Substitutions in a minibinder against a Burkholderiales DNA-binding protein

The target, a DNA-binding protein from Burkholderiales: MRLTRFSDIGLRVLMYLAREQRSPAVTVAEVACQFDISHNHLVKVVGAMAKLGWIDALRGRHGGISLAVPADRLRIGDVLQVLEGRGEAGDCQGLICRQAGDCGLRQALRGGMQAFYAAMNRHTLADIVSGDTGELIVGMHRKFLVRELREES

The starting design, a minibinder of 94 residues: SAKARKSIVGQAEFMLFIAQAIMEAYNEKLAAGKASKKKQKQIRKALKQLKKHEKDLKKLLKNAGGDLAKLQKIHKKLQKQIDKAYAQAKKLLA

Folding the sequences together gives this model.
């Protein structure tokens, strides 16, 4: 199963920000560079997650983004269910589901997705970014800041 | 509150890394000898301030078992100081 691009980007942003209170603040441009994501797609995802109260976004030249809630309070299944819901839920456009109402395929797909989200809810964002993954993320931050410091400035 | 301490320790270690990277870059700039006398003076002043911040960060890490409210206050102050120092370094190393 593949997540939508919107959800994939959202998870990457949250994982990157899980190292709270970065100084200097993390910017959208930084995240776009680090993950090779188009700036326009990233702005849409950041805007949505700011509206959801998951991140704080400050506008302007010195603005930045950060987690608005502790990483151990964000359950991955709940996050994914919300982010995937921005796609058209129950998007059955095939020849089988032409009419409104119950469809065996749609019911099976919904049941599978509920099981997926339940399984993913065994993990918090804090769990996901612990251990080797957390060290990788710290390394990404360090490399970026050193590069920016030594870049033709 | 053990979780809060781990967060403060990790962030202080990160800030210490950044302070040391800035000092290294400043020392390289001074050794290259291309900067004006005015800029060299500014860099040396910034180095003195960074050495103080480095000392304060090391002290915070050494006292990480202490009063959590006091640690949080010191950490927040150092966070602002490191952010300012990094921004200043980008200007001075230009």
């Amino acid at each position: 199963m593949r997540l939508t691009r919107f959800s994939d980007i959202g998870l990457r942003v949250l994982m990157y920000l899980a190292r709270e209170q970065r100084s200097p603040a993390v910017t959208v441009a930084e995240v776009a560079c680090q993950f090779d994501i188009s700036h326009n797609h990233l702005v849409k995802v950041v805007g949505a997650m700011a509206k959801l109260g998951w991140i704080d976004a400050l506008r302007g030249r010195h603005g930045g983004i950060s987690l608005a809630v502790p990483a151990d309070r964000l359950r991955i299944g709940d996050v994914l269910q919300v982010l995937e819901g921005r796609g058209e839920a129950g998007d059955c456009q095939g020849l089988i589901c032409r009419q409104a109402g119950d469809c065996g395929l749609r019911q099976a797909l919904r049941g599978g997705m509920q099981a997926f989200y339940a399984a993913m809810n065994r993990h918090t964002l804090a769990d996901i970014v612990s251990g080797d993954t957390g060290e990788l993320i710290v390394g990404m931050h360090r490399k970026f800041l050193v590069r920016e410091l030594r870049e033709e400035s | 509150s053990a979780k809060a301490r781990k967060s403060i320790v990790g962030q202080a270690e990160f800030m210490l890394f950044i302070a040391q990277a800035i000092m290294e870059a400043y020392n390289e700039k001074l050794a290259a000898g291309k900067a004006s006398k005015k800029k060299q003076k500014q860099i040396r002043k910034a180095l003195k301030q960074l050495k103080k911040h480095e000392k304060d960060l090391k002290k915070l890490l050494k006292n990480a078992g202490g009063d959590l409210a006091k640690l949080q206050k010191i950490h927040k102050k150092l966070q602002k100081q490191i952010d300012k120092a990094y921004a200043q370094a980008k200007k001075l190393l230009a």

The site had two main parts: a target loop running from E20 to A25, and a helical face bearing V138, H141, R142, L145, V146, E148, L149 and R150. The binder met both with its first and third helices, and its K3 also formed a salt bridge with target D72.

All structures and outcomes here were computed rather than measured, so real binding may differ. Each trial made one substitution in the template, meaning the best design so far, which at first was the starting design.

Trial 1. L93A shortened a leucine near the end of binder helix 3 that rested against target L149. The prediction was that this left binding about unchanged, and the template was kept. Alanine only grazed L149, which suggests that this outlying contact contributed little.

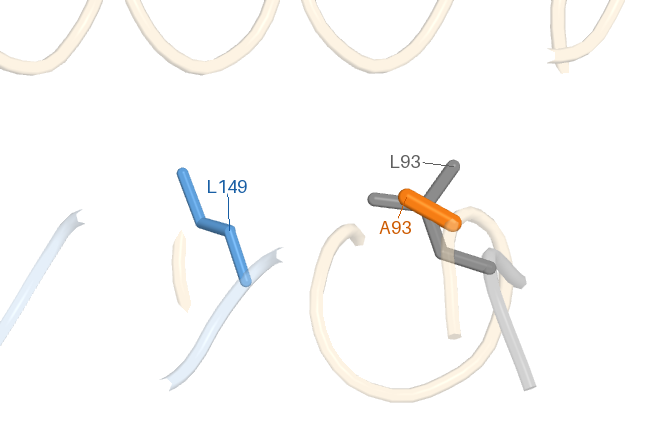
L93A beside target L149, with the old side chain in gray, the new one in orange and target residues in blue. Throughout, dashed lines are the polar contacts of just the one model drawn; the text counts only contacts that most of the models share.

Trial 2. D83L put leucine in place of a helix 3 aspartate that only brushed target S23 and P24. The variant roughly matched the template in the modelling and was not adopted. Leucine settled against P24, while binder Q79 lost its hydrogen bond to the backbone of target Q21. A small gain and a small loss may have cancelled.

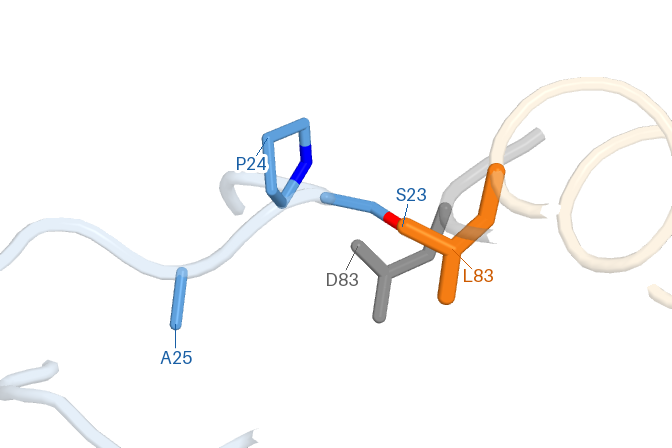
D83L with target S23, P24 and A25.

Trial 3. Y86I replaced a helix 3 tyrosine that lay against target P24, L145 and L149 and hydrogen-bonded to the L145 backbone. When it was introduced, predicted binding declined sharply. The variant could not be placed reliably on the target, so its contacts were unknown. Isoleucine, shorter and without a hydroxyl, probably could not bridge loop and helix as tyrosine had.

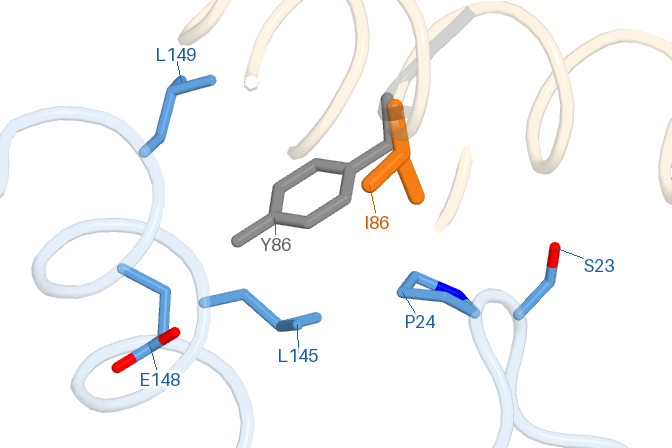
Y86I laid onto the template's pose, with target S23, P24, L145, E148 and L149.

Trial 4. Q79F exchanged a helix 3 glutamine that touched target Q21 and hydrogen-bonded to its backbone. Computed affinity turned out higher, and the variant became the template. Phenylalanine lay along target Q21, R22 and S23, and its own backbone hydrogen-bonded to S23. Covering more of the loop with a flat ring apparently outweighed the loss of glutamine's hydrogen bond.

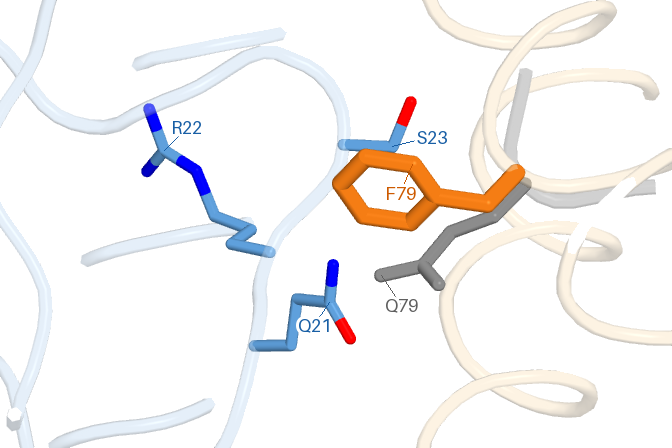
Q79F with target Q21, R22 and S23.

Trial 5. F14Y added a hydroxyl to a helix 1 ring that now sat among target R19, R22, H141, R142 and L145. The substitution was predicted to weaken binding greatly. Tyrosine kept R19, R142 and L145 but lost R22 and H141. The hydroxyl may have found neither room nor a partner, displacing the ring.

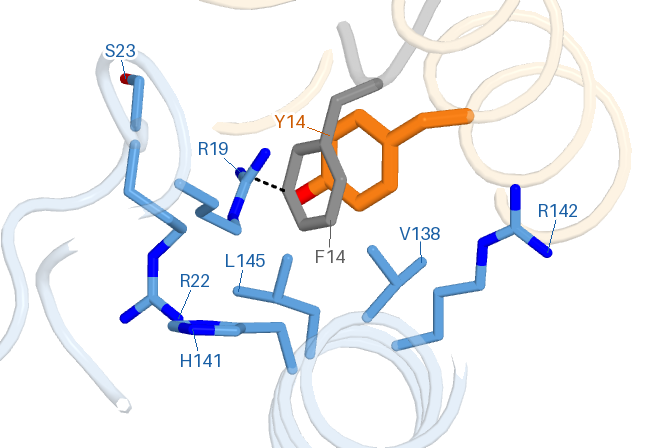
F14Y among target residues including R19, R22, H141, R142 and L145.

Trial 6. G10N gave a side chain to a helix 1 glycine that had only marginal contact with target R19. The variant outperformed the template in the modelling, and N10 was carried forward with F79. Asparagine leaned on target E20 and hydrogen-bonded to it, while binder Q11 gained contact with E20 and binder I18 with target P24. The likely benefit was an amide donor within reach of the glutamate's carboxylate.

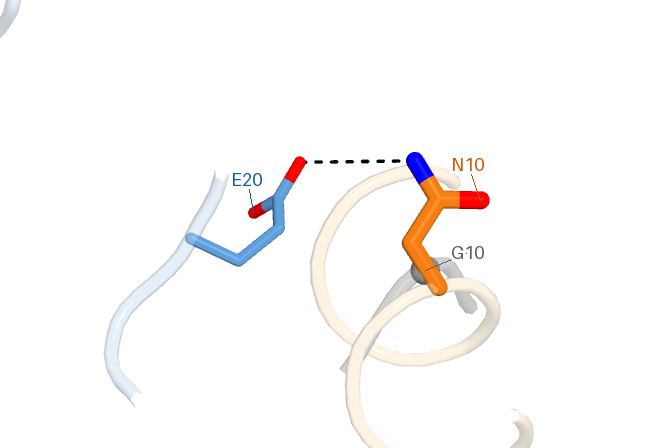
G10N with target E20.

Trial 7. K90D reversed the charge of a helix 3 lysine that formed a salt bridge with target E148. With it in place, predicted binding fell steeply. No dependable arrangement of the complex emerged. Aspartate presumably turned an attraction to E148 into a repulsion.

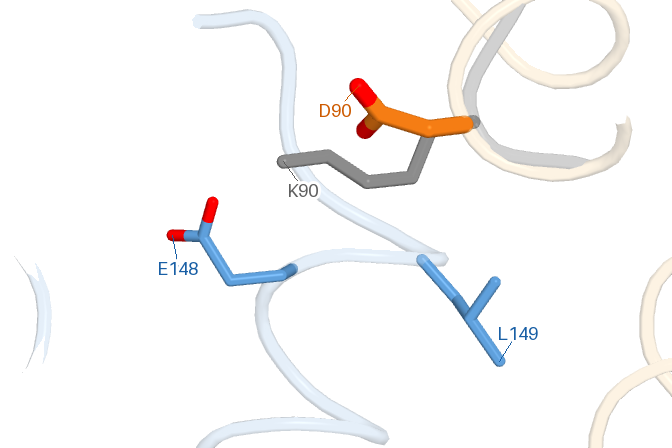
K90D laid onto the template's pose, with target E148 and L149.

Trial 8. N10D made an acid of the helix 1 amide that hydrogen-bonded to target E20. Computed affinity came out far lower. Aspartate lost E20 and merely skimmed target R19. The two side chains are nearly the same shape, so the likely cause was chemical: a charged aspartate cannot donate that hydrogen bond, and it repels glutamate.

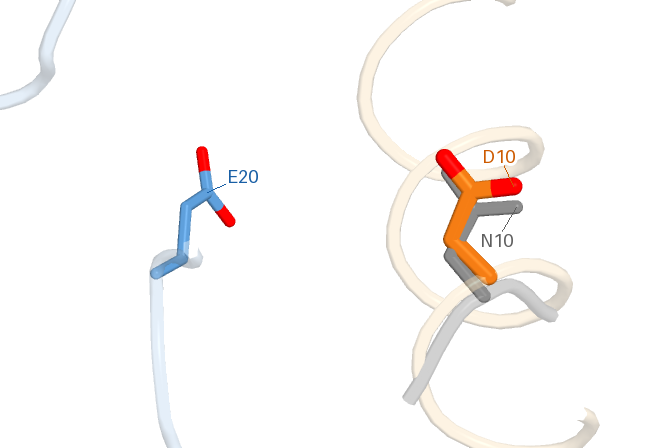
N10D with target E20.

Trial 9. Q11Y placed a tyrosine on helix 1 where glutamine had rested on target E20. The expected effect was much weaker binding. Tyrosine lay against target Q21 instead and hydrogen-bonded to its backbone. Binder F14 picked up E20 and binder D83 gained contacts with target S23, but binder N10 lost its bond to E20, and binder M15 and I18 came away from the loop. The bulky ring seems to have rearranged the loop contacts at a net cost.

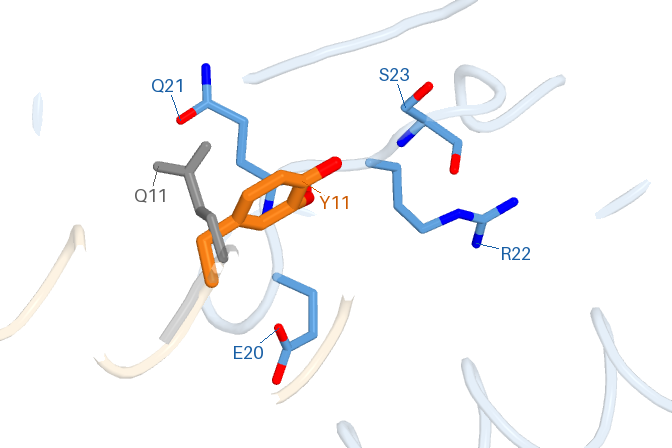
Q11Y with target E20, Q21, R22 and S23.

Trial 10. M15V shortened a helix 1 methionine that reached target S23. In the modelling, the variant fell far short of the template. Valine made no lasting contact with the target. Although binder D83 gained contacts with S23, binder I82 lost its own, binder I18 left target P24, and the bond from N10 to target E20 disappeared. Methionine's reach may have helped seat the loop, and β-branched valine is also less suited to a helix.

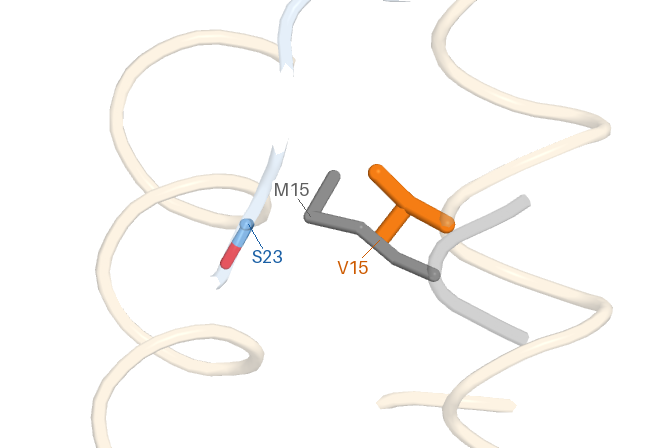
M15V with target S23.

Trial 11. A87L enlarged a helix 3 alanine that had no consistent contact with the target. Once it was introduced, predicted binding declined. Leucine found no steady partner either, and binder I18 lost touch with target P24. The contacts did not clearly explain this result.

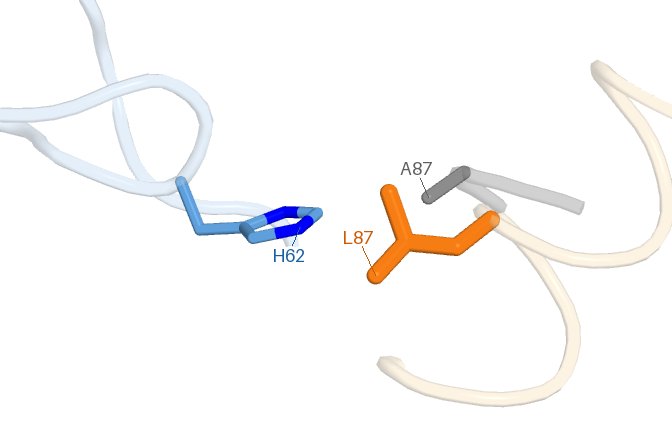
A87L with target H62.

Trial 12. D83T returned to the helix 3 aspartate, which by now lay against target P24, hydrogen-bonded to the backbone of target A25 and bonded through its own backbone to target S23. Modelled affinity turned out lower. Threonine touched and hydrogen-bonded to S23 alone, while binder N10 and Q11 lost interactions with target E20 and binder M15 left S23. Since leucine had been tolerated in an earlier template and had reached P24, the trouble may have been threonine's shape more than the missing charge.

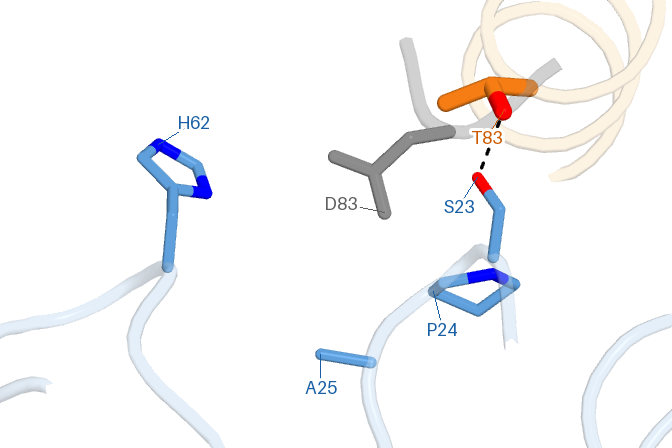
D83T with target S23, P24, A25 and H62.

Trial 13. F14Q put a flexible polar side chain in place of the helix 1 ring lodged against target R22, H141, R142 and L145. This was predicted to weaken binding. Glutamine made only a hydrogen bond to R142, and binder D83 lost its hold on target P24 and A25. Together with the tyrosine result, this suggested that the pocket suits a wholly nonpolar ring, whose broad packing one hydrogen bond could not replace.

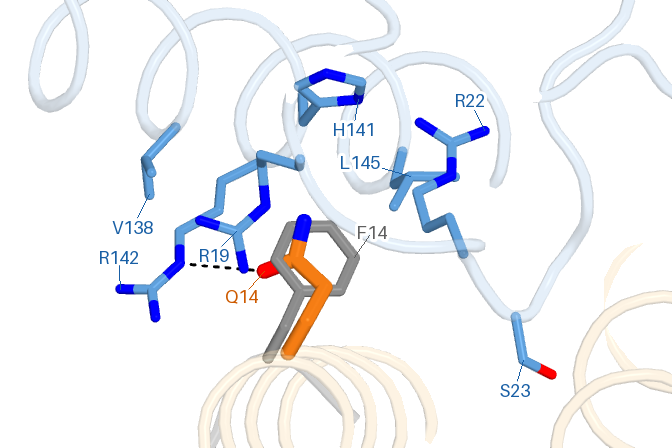
F14Q among target residues including R22, H141, R142 and L145.

Trial 14. I22F enlarged a helix 1 isoleucine that sat against target L149. The variant underperformed the template by a wide margin in the modelling. Its placement on the target was too uncertain for contacts to be read. The ring may have been too large for a spot where binder Y86 and L93 also gathered around L149.

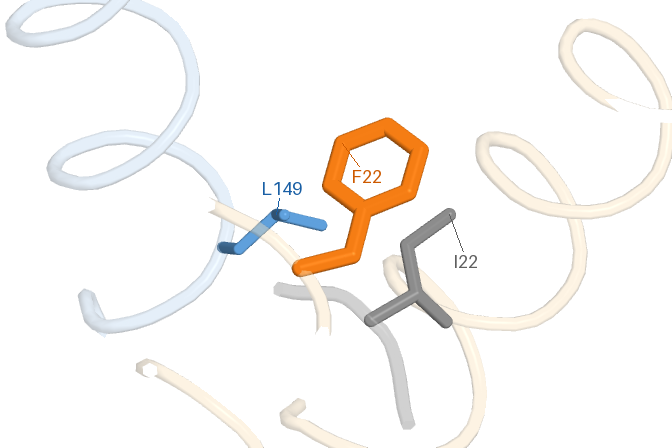
I22F with target L149.

Trial 15. I82N swapped a helix 3 isoleucine that touched target S23 for a polar residue of similar size. When it was introduced, predicted binding improved, and the variant became the template. Asparagine hydrogen-bonded to the S23 backbone, although binder I18 lost contact with target P24. An exposed loop backbone offers polar groups, which an amide probably satisfied better than a hydrocarbon could.

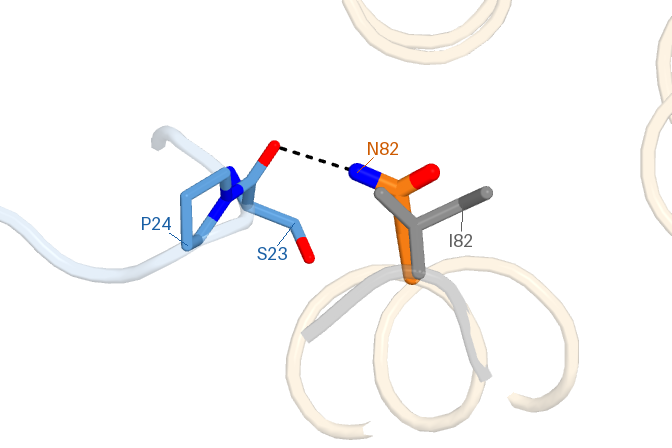
I82N with target S23 and P24.

Trial 16. F79H put a smaller, more polar ring on helix 3 where phenylalanine spanned target Q21, R22 and S23. Computed affinity came out lower. Histidine kept the packing and backbone hydrogen bond with S23 but lost Q21 and R22. Binder N82 and D83 each gained a hydrogen bond to S23, while D83 let go of target P24 and A25. As with glutamine here, covering less of the loop was the likely drawback.

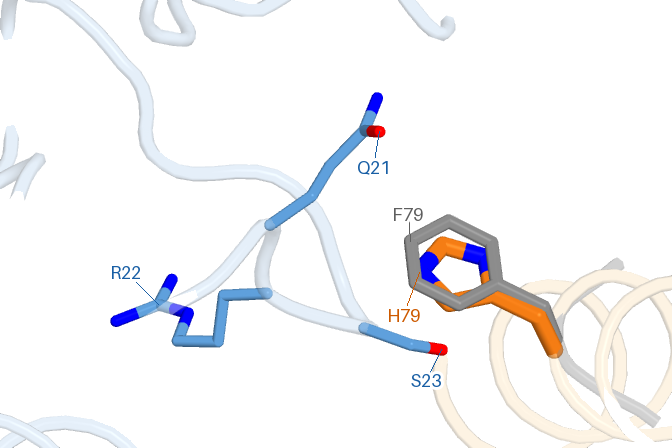
F79H with target Q21, R22 and S23.

Trial 17. E24K reversed the charge of a helix 1 glutamate that had formed a salt bridge with target R150 in the starting design but now hardly reached it. Binding was predicted to stay about the same, and the template was kept. Lysine sat near the like-charged R150 with no evident penalty, perhaps because the original pairing had already faded and both side chains are flexible.

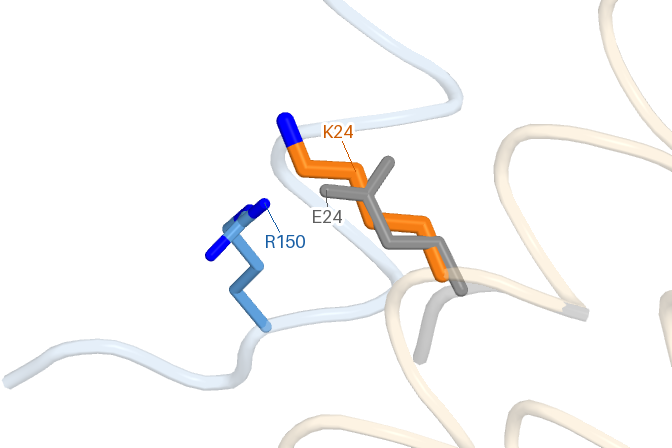
E24K with target R150.

The best design overall was G10N+Q79F+I82N. It was predicted to bind far better than the starting design, and its interface was modelled with confidence.

Its sequence: SAKARKSIVNQAEFMLFIAQAIMEAYNEKLAAGKASKKKQKQIRKALKQLKKHEKDLKKLLKNAGGDLAKLQKIHKKLFKQNDKAYAQAKKLLA

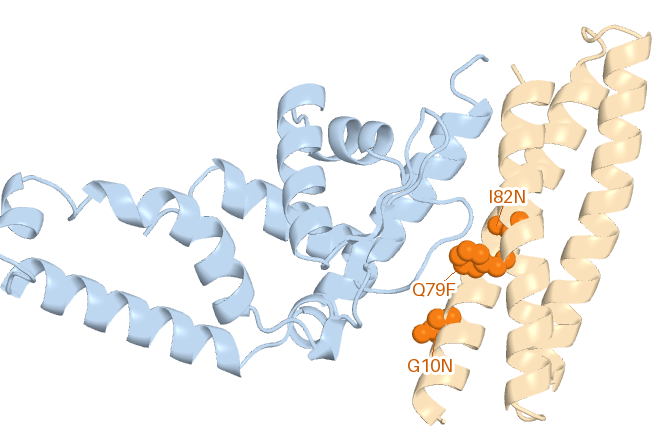
The whole final complex, with the target in pale blue, the binder in pale orange and the side chains of G10N+Q79F+I82N as orange spheres.

On the target's helical face, the predictions favored closely fitted packing. Binder position 14 did best with phenylalanine against target R22, H141, R142 and L145, position 86 with a tyrosine bridging loop and helix, and position 22 with a compact hydrophobic side chain against target L149. Position 90 favored a positive charge opposite target E148. Binder F17 and the salt bridges from binder K3 and E28 remained in the interface but were never varied, while positions 24 and 93 tolerated the substitutions tried.

Along the target loop, the predictions favored broad coverage and well-placed neutral amides: phenylalanine at binder position 79, asparagine at 10 for target E20 and asparagine at 82 for the backbone of target S23, with binder Q11, M15 and D83 retained. They disfavored acids facing target E20 or E148, extra bulk at binder positions 11, 22 and 87, polar replacements for the rings at 14 and 79, and β-branched residues at 15, 83 and 86. A new hydrogen bond tended to help only when most of the surrounding contacts survived.